# Side-chain swaps in a nanobody against YbeY

The target is the rRNA maturation RNase YbeY from Candidatus Berkelbacteria.

Target sequence: MIYWHNRTKYNLTQETKSKTGQISRALLADSKKHFIIDVSIVSRTEIKKLNQKYRQKDQATDVLSFSVFNNLSEIAKIDAPALLGEIVICADFVKIENDLTRLFEHGLNHLIGKHHQE

Starting nanobody, numbered sequentially along the chain: QVKLEESGGGLVQAGGSLRLSCAASERIRNLFSMAWFRQAPGAEREFVAVIGWFLGNTYYADSVKGRFTISRDNAKVTVYLQMNNLKREDTAVYFCAVSTKPGRKIFVSDYAYWGQGTQVTVSS

Folding the sequences together gives this model.
Amino acid sequence: MIYWHNRTKYNLTQETKSKTGQISRALLADSKKHFIIDVSIVSRTEIKKLNQKYRQKDQATDVLSFSVFNNLSEIAKIDAPALLGEIVICADFVKIENDLTRLFEHGLNHLIGKHHQE
Amino acid sequence: QVKLEESGGGLVQAGGSLRLSCAASERIRNLFSMAWFRQAPGAEREFVAVIGWFLGNTYYADSVKGRFTISRDNAKVTVYLQMNNLKREDTAVYFCAVSTKPGRKIFVSDYAYWGQGTQVTVSS
Repeated sequence: MIYWHNRTKYNLTQETKSKTGQISRALLADSKKHFIIDVSIVSRTEIKKLNQKYRQKDQATDVLSFSVFNNLSEIAKIDAPALLGEIVICADFVKIENDLTRLFEHGLNHLIGKHHQE
Repeated sequence: QVKLEESGGGLVQAGGSLRLSCAASERIRNLFSMAWFRQAPGAEREFVAVIGWFLGNTYYADSVKGRFTISRDNAKVTVYLQMNNLKREDTAVYFCAVSTKPGRKIFVSDYAYWGQGTQVTVSS
């Protein structure tokens, strides 16, 4: 389940929500667990501040992700629906729908441990 | 030295409400989230609620969802827990905690700073 937090004027459509839902079901297909994913659409200013806190880099970036779990073995121990993590997307880097779905997929891969460093 | 100070605990009748507060004594470097945990006698400390410090997104244990609300005041470095429709199973010591790990965390081991706890007792 994806919860959207749009802190910008970006026009988040039902088509985009449906497409990201399809992506999440495909990437999480091997799990019998129900996960919650928070996606925040934020300004360049907001993501720059967060990137400075998280990565000690005083610059904007297109996407950040924050896992609830420290490793895949922790994910395996959860029996109930649980928060998988957060994906934070900078609206300024999204020019077309495919930009948003691509950034979402990248963030979700990071949350499930397919990318170890960003 | 950072200290977390909980307040607002006490005795309340079932169906009643309490509001817990937790303030940090000073600003915490790399504060990413604040959370409430609770521990009933003879039980392990369990997650209750978390709020992300930067974006303010929240997450709740299923047992309290819809009854409890976590909130924050960034300027005061303070987190709150509004507890409504209290039940006997909510009786516990409630602990405030701070994580310096990025993102919202739900495990005791993810939390670096802990308060002393405040007793909440729900009577019939």

All structures and binding effects here come from computation, not measurement.

## 1. Mutant N57D, R104L

The N57D, R104L mutant is predicted to bind far more weakly than the starting nanobody, our first baseline. Binder N57 hydrogen-bonds to target S40 and E86, while binder R104 forms salt bridges with target D38 and E86. The mutant cannot be placed reliably. Adding negative charge and removing positive charge beside these acids probably hurts, though neither swap is isolated.

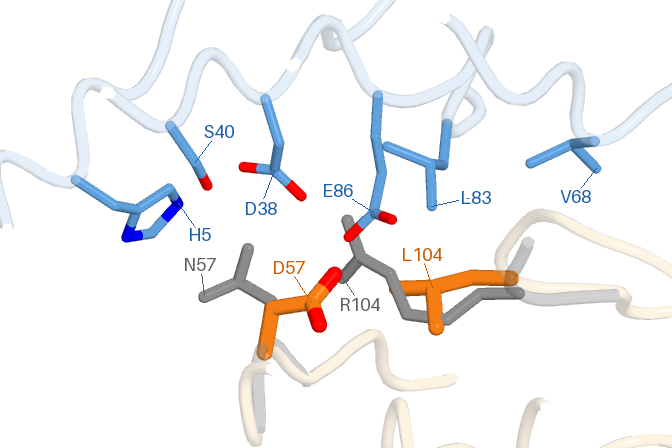
N57D and R104L overlaid on the earlier pose near target D38, S40 and E86, with old side chains gray, new ones orange and target residues blue. These views use one predicted model apiece and draw its polar contacts as dashes; the text goes by what most predictions agree on, which may be fewer bonds.

## 2. Mutant F32L

The F32L swap seems to hurt predicted binding badly. In CDR1, binder F32 rests against target K53. Leucine is also hydrophobic but lacks the flat ring; with the mutant's placement uncertain, contacts cannot explain the loss.

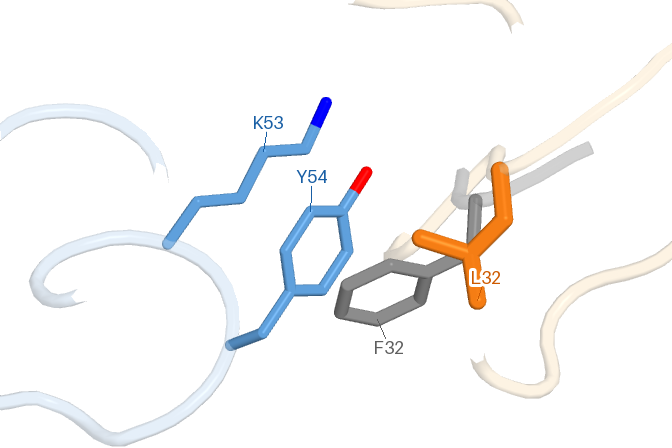
F32L beside target K53 and Y54.

## 3. Mutant F54W

Note that F54W improves predicted affinity. In CDR2, binder F54 touches target L50, whereas tryptophan also reaches target K53. Engaging that lysine plausibly supplies the gain, and this mutant becomes the baseline.

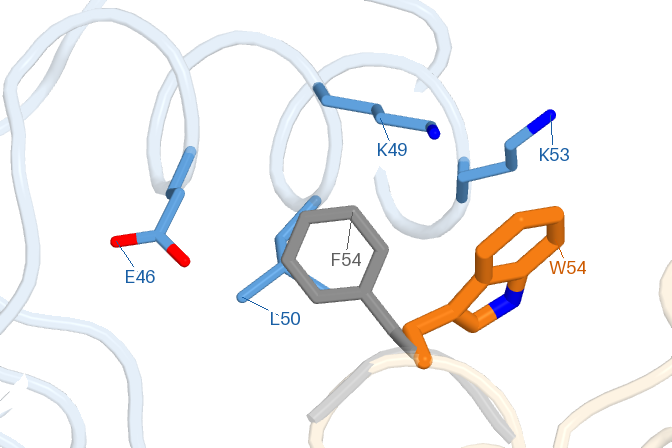
F54W beside target E46, K49, L50 and K53.

## 4. Mutant L55R, D110E

As a result of L55R and D110E, computed affinity drops sharply. Binder L55 nestles against target R7, L50 and V88, and binder D110 hydrogen-bonds to target N70. No dependable pose emerges. Arginine might repel target R7, or the longer glutamate might misplace the hydrogen bond.

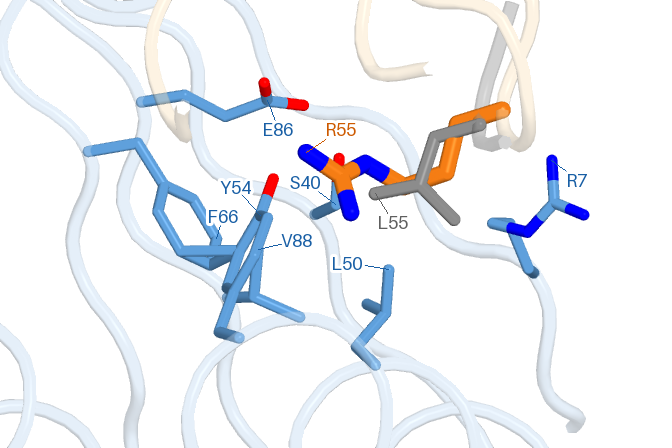
L55R overlaid on the earlier pose near target R7, L50 and V88.

## 5. Mutant F107I

Following F107I, the target is expected to be bound less well than by the baseline. In CDR3, binder F107 lies against target F69, E74 and I78; isoleucine retains only F69. Binder K105 also loses its hydrogen bond to target N70. A new contact between binder I106 and target F69 apparently fails to compensate.

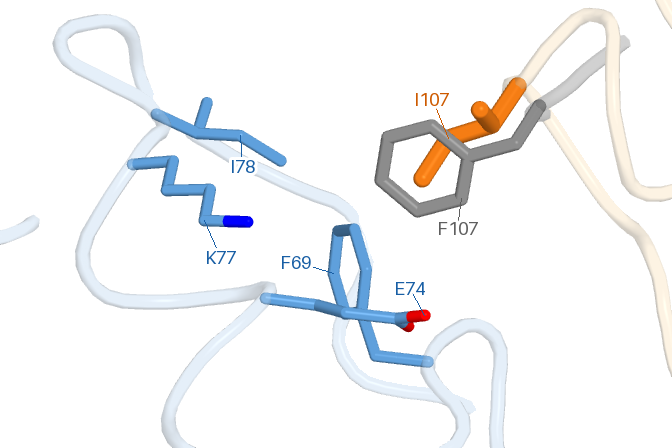
F107I beside target F69, E74 and I78.

## 6. Mutant F32A, F107I

The F32A, F107I mutant is a weaker predicted binder than the baseline. Binder F32 touches target K53 and Y54 in this baseline, but alanine keeps only Y54, and binder I107 makes no lasting contact. F107I already hurts alone, so alanine's share is unclear.

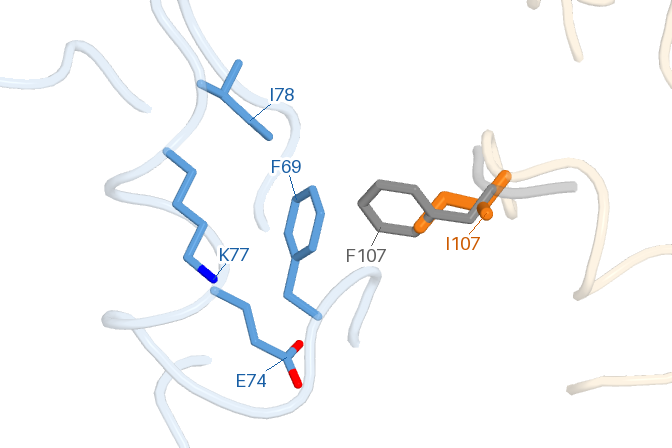
F107I in this mutant, near target F69, E74 and I78.

## 7. Mutant F32W, F107I

Pairing F32W with F107I seems to help modelled binding. Binder W32 keeps target K53 and Y54 and adds F66, while binder I107 again finds no steady partner. Only position 32 differs from mutant 5, so tryptophan earns the credit, probably because its broader ring reaches the target's aromatic patch more fully. Both swaps enter the baseline.

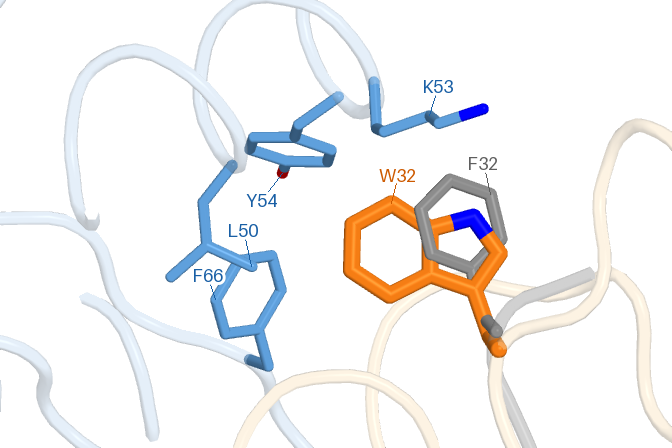
F32W beside target K53, Y54 and F66.

## 8. Mutant R104A

Note that R104A greatly weakens predicted affinity. This CDR3 arginine bridges to target D38 and E86 and leans on L83; alanine offers only a backbone hydrogen bond to E86. Binder N57 also loses its bond to target E86. The acids likely need a positive partner.

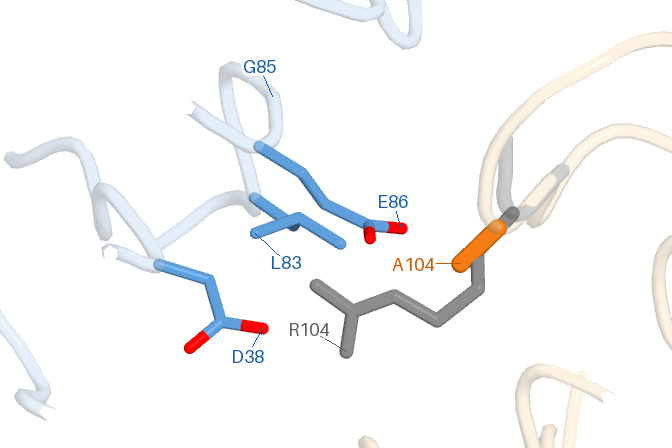
R104A beside target D38, L83 and E86.

## 9. Mutant W32F, R104L

As a result of W32F and R104L, computed affinity falls steeply. Binder F32 gives up target Y54 and F66. Binder L104 still touches target L83 and E86 but cannot form salt bridges. Both losses may contribute.

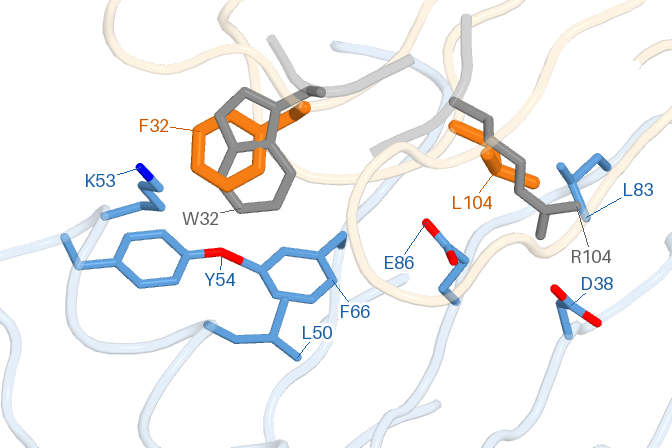
R104L and W32F near target D38, Y54, F66 and E86.

## 10. Mutant R104Y

Following R104Y, the target is expected to be held far less tightly. Binder Y104 hydrogen-bonds to target D38 and, through its backbone, to E86, while binder N57 loses its bond to E86. Neutral hydrogen bonds appear to be a poor substitute for arginine's charge pairing.

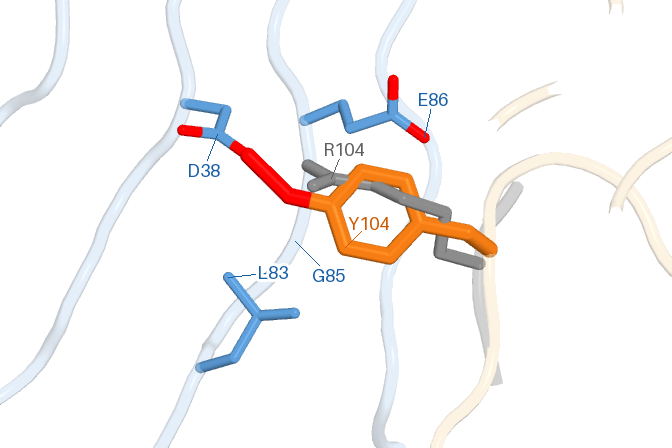
R104Y beside target D38, L83 and E86.

## 11. Mutant R104K, I106F

The R104K, I106F mutant is modelled as a much weaker binder than the baseline. Lysine keeps the charge yet loses the salt bridges, merely grazing target V68. Binder position 106 trades target V68 for L83, and the nanobody shifts. Lysine may lack arginine's reach and forked tip, or phenylalanine may displace the loop.

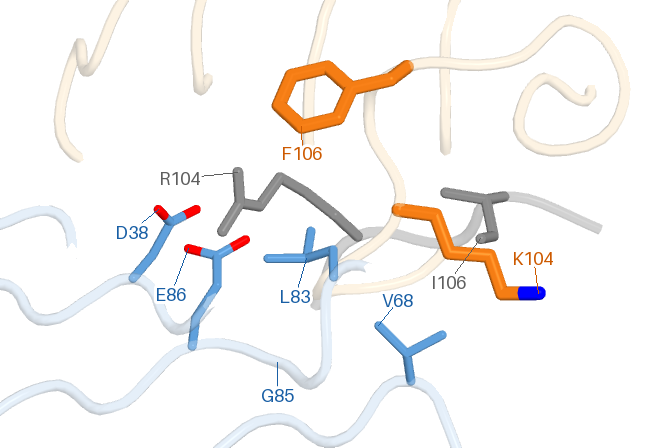
R104K and I106F near target D38, V68, L83 and E86.

## 12. Mutant L55S

The L55S swap seems to damage predicted binding severely. Binder L55 fits among target R7, L50 and V88, with a backbone hydrogen bond to R7. Serine only brushes target R7 and E86, and binder W32 and W54 lose target K53. A small polar residue probably leaves this largely nonpolar patch underfilled.

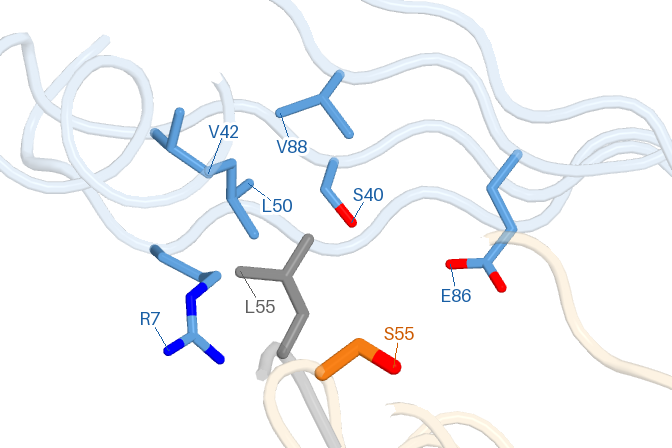
L55S beside target R7, L50, E86 and V88.

## 13. Mutant R29L, Y59M

Note that R29L with Y59M sharply lowers computed affinity. Binder R29 has no persistent target contact, whereas binder Y59 lies on target L83. That makes the lost ring the likelier cause, but the swaps are not separated and the mutant's pose is unreliable.

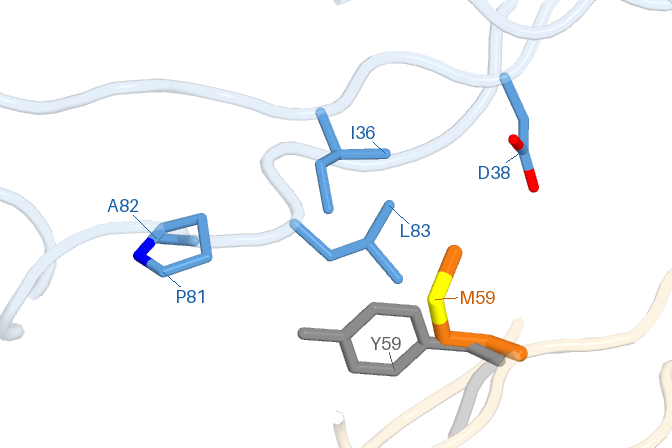
Y59M near target I36, P81 and L83.

## 14. Mutant N57L

With N57L, predicted affinity roughly holds. Binder N57 hydrogen-bonds to target H5, S40 and E86; leucine instead presses against H5, D38 and E86. Binder L55 loses its backbone bond to target R7. Close packing apparently offsets the missing bonds, and the baseline keeps N57.

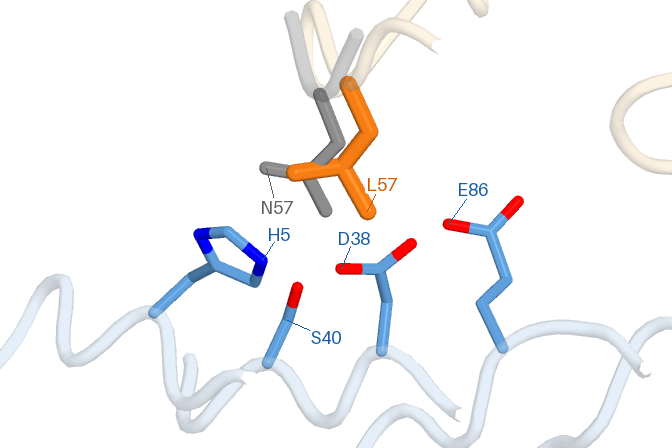
N57L beside target H5, D38, S40 and E86.

## 15. Mutant W54D

Following W54D, the target is predicted to be bound better than by the baseline. Binder D54 still touches target L50 and now forms a salt bridge with target K53, which also gains a backbone hydrogen bond with binder L31. Pairing with the lysine's charge seems more useful than laying a ring against it. This becomes the baseline.

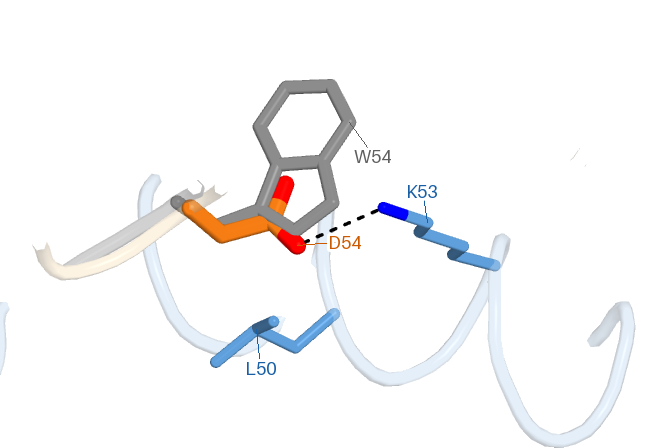
W54D beside target L50 and K53.

## 16. Mutant D110S

The D110S mutant is a far weaker predicted binder than the baseline. In CDR3, binder D110 hydrogen-bonds to target N70 despite the nearby negative charge of target E74. The shorter serine makes no stable contact, suggesting that the bond outweighs any repulsion.

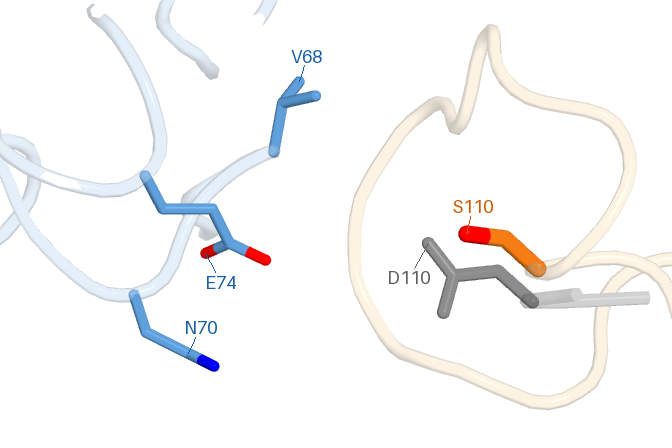
D110S beside target V68, N70 and E74.

## 17. Mutant Y59N

The Y59N swap seems very costly to modelled binding. Asparagine loses tyrosine's contact with target L83 and scarcely reaches target Y3. Binder K105 loses its bond to the backbone of target V68, and binder I106 leaves target F69. This CDR2 ring may therefore help keep CDR3 seated.

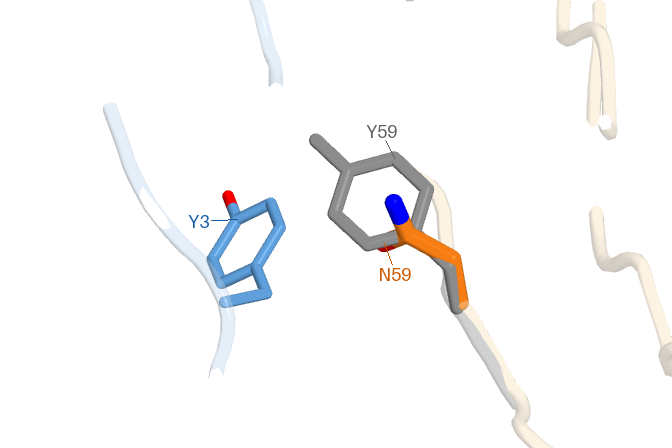
Y59N near target Y3, with the old binder overlaid on the new pose.

## 18. Mutant I107R

Note that I107R leaves predicted affinity about where it is. Binder I107 touches target F69 and E74 in this baseline; arginine gives up F69 but forms a salt bridge with E74. The exchange appears to balance out, and the baseline keeps I107.

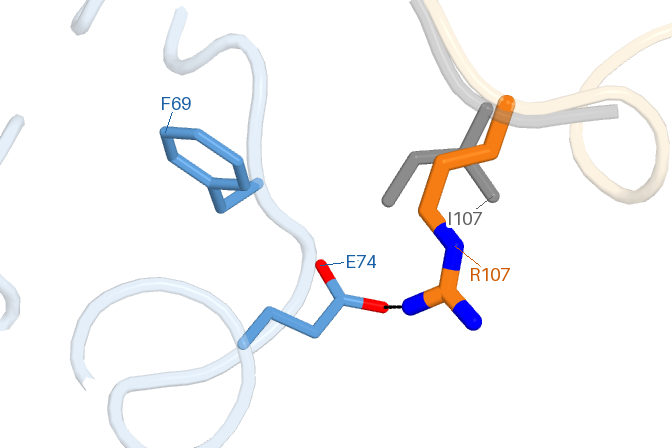
I107R beside target F69 and E74.

## What YbeY wants from a binder

The best design is mutant 15, which carries F32W, F54D and F107I relative to the start and is predicted to bind far better.

Final sequence: QVKLEESGGGLVQAGGSLRLSCAASERIRNLWSMAWFRQAPGAEREFVAVIGWDLGNTYYADSVKGRFTISRDNAKVTVYLQMNNLKREDTAVYFCAVSTKPGRKIIVSDYAYWGQGTQVTVSS

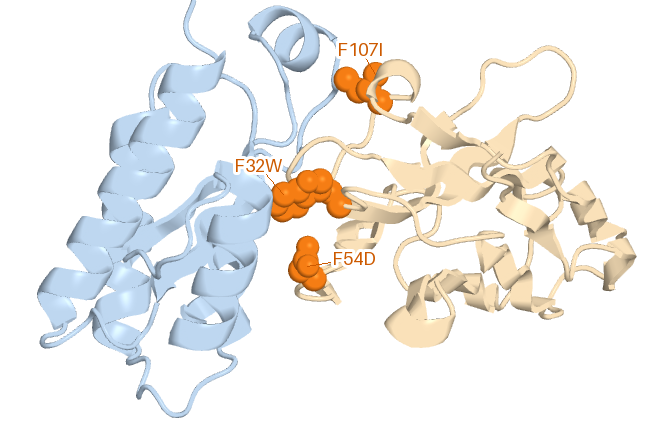
The final complex, with the target pale blue, the binder pale orange and side chains that differ from the start as orange spheres.

The predictions favor well-placed charges on the binder: arginine at 104 for target D38 and E86, aspartate at 54 for target K53, and aspartate at 110 for target N70. They also favor substantial packing, with tryptophan at 32 against target K53, Y54 and F66, leucine at 55 against target L50 and V88, and tyrosine at 59 on target L83. Binder P102, K105 and I106 line target residues 66 to 69, though none is swapped alone.

Binder position 57 accepts asparagine or leucine. At 107, isoleucine and arginine fare alike, while phenylalanine beats isoleucine in their direct comparison, so a swap carried forward is not necessarily helpful itself.

The predictions argue against replacing binder R104, putting leucine at 32, or shrinking 55, 59 or 110 to small, neutral polar residues.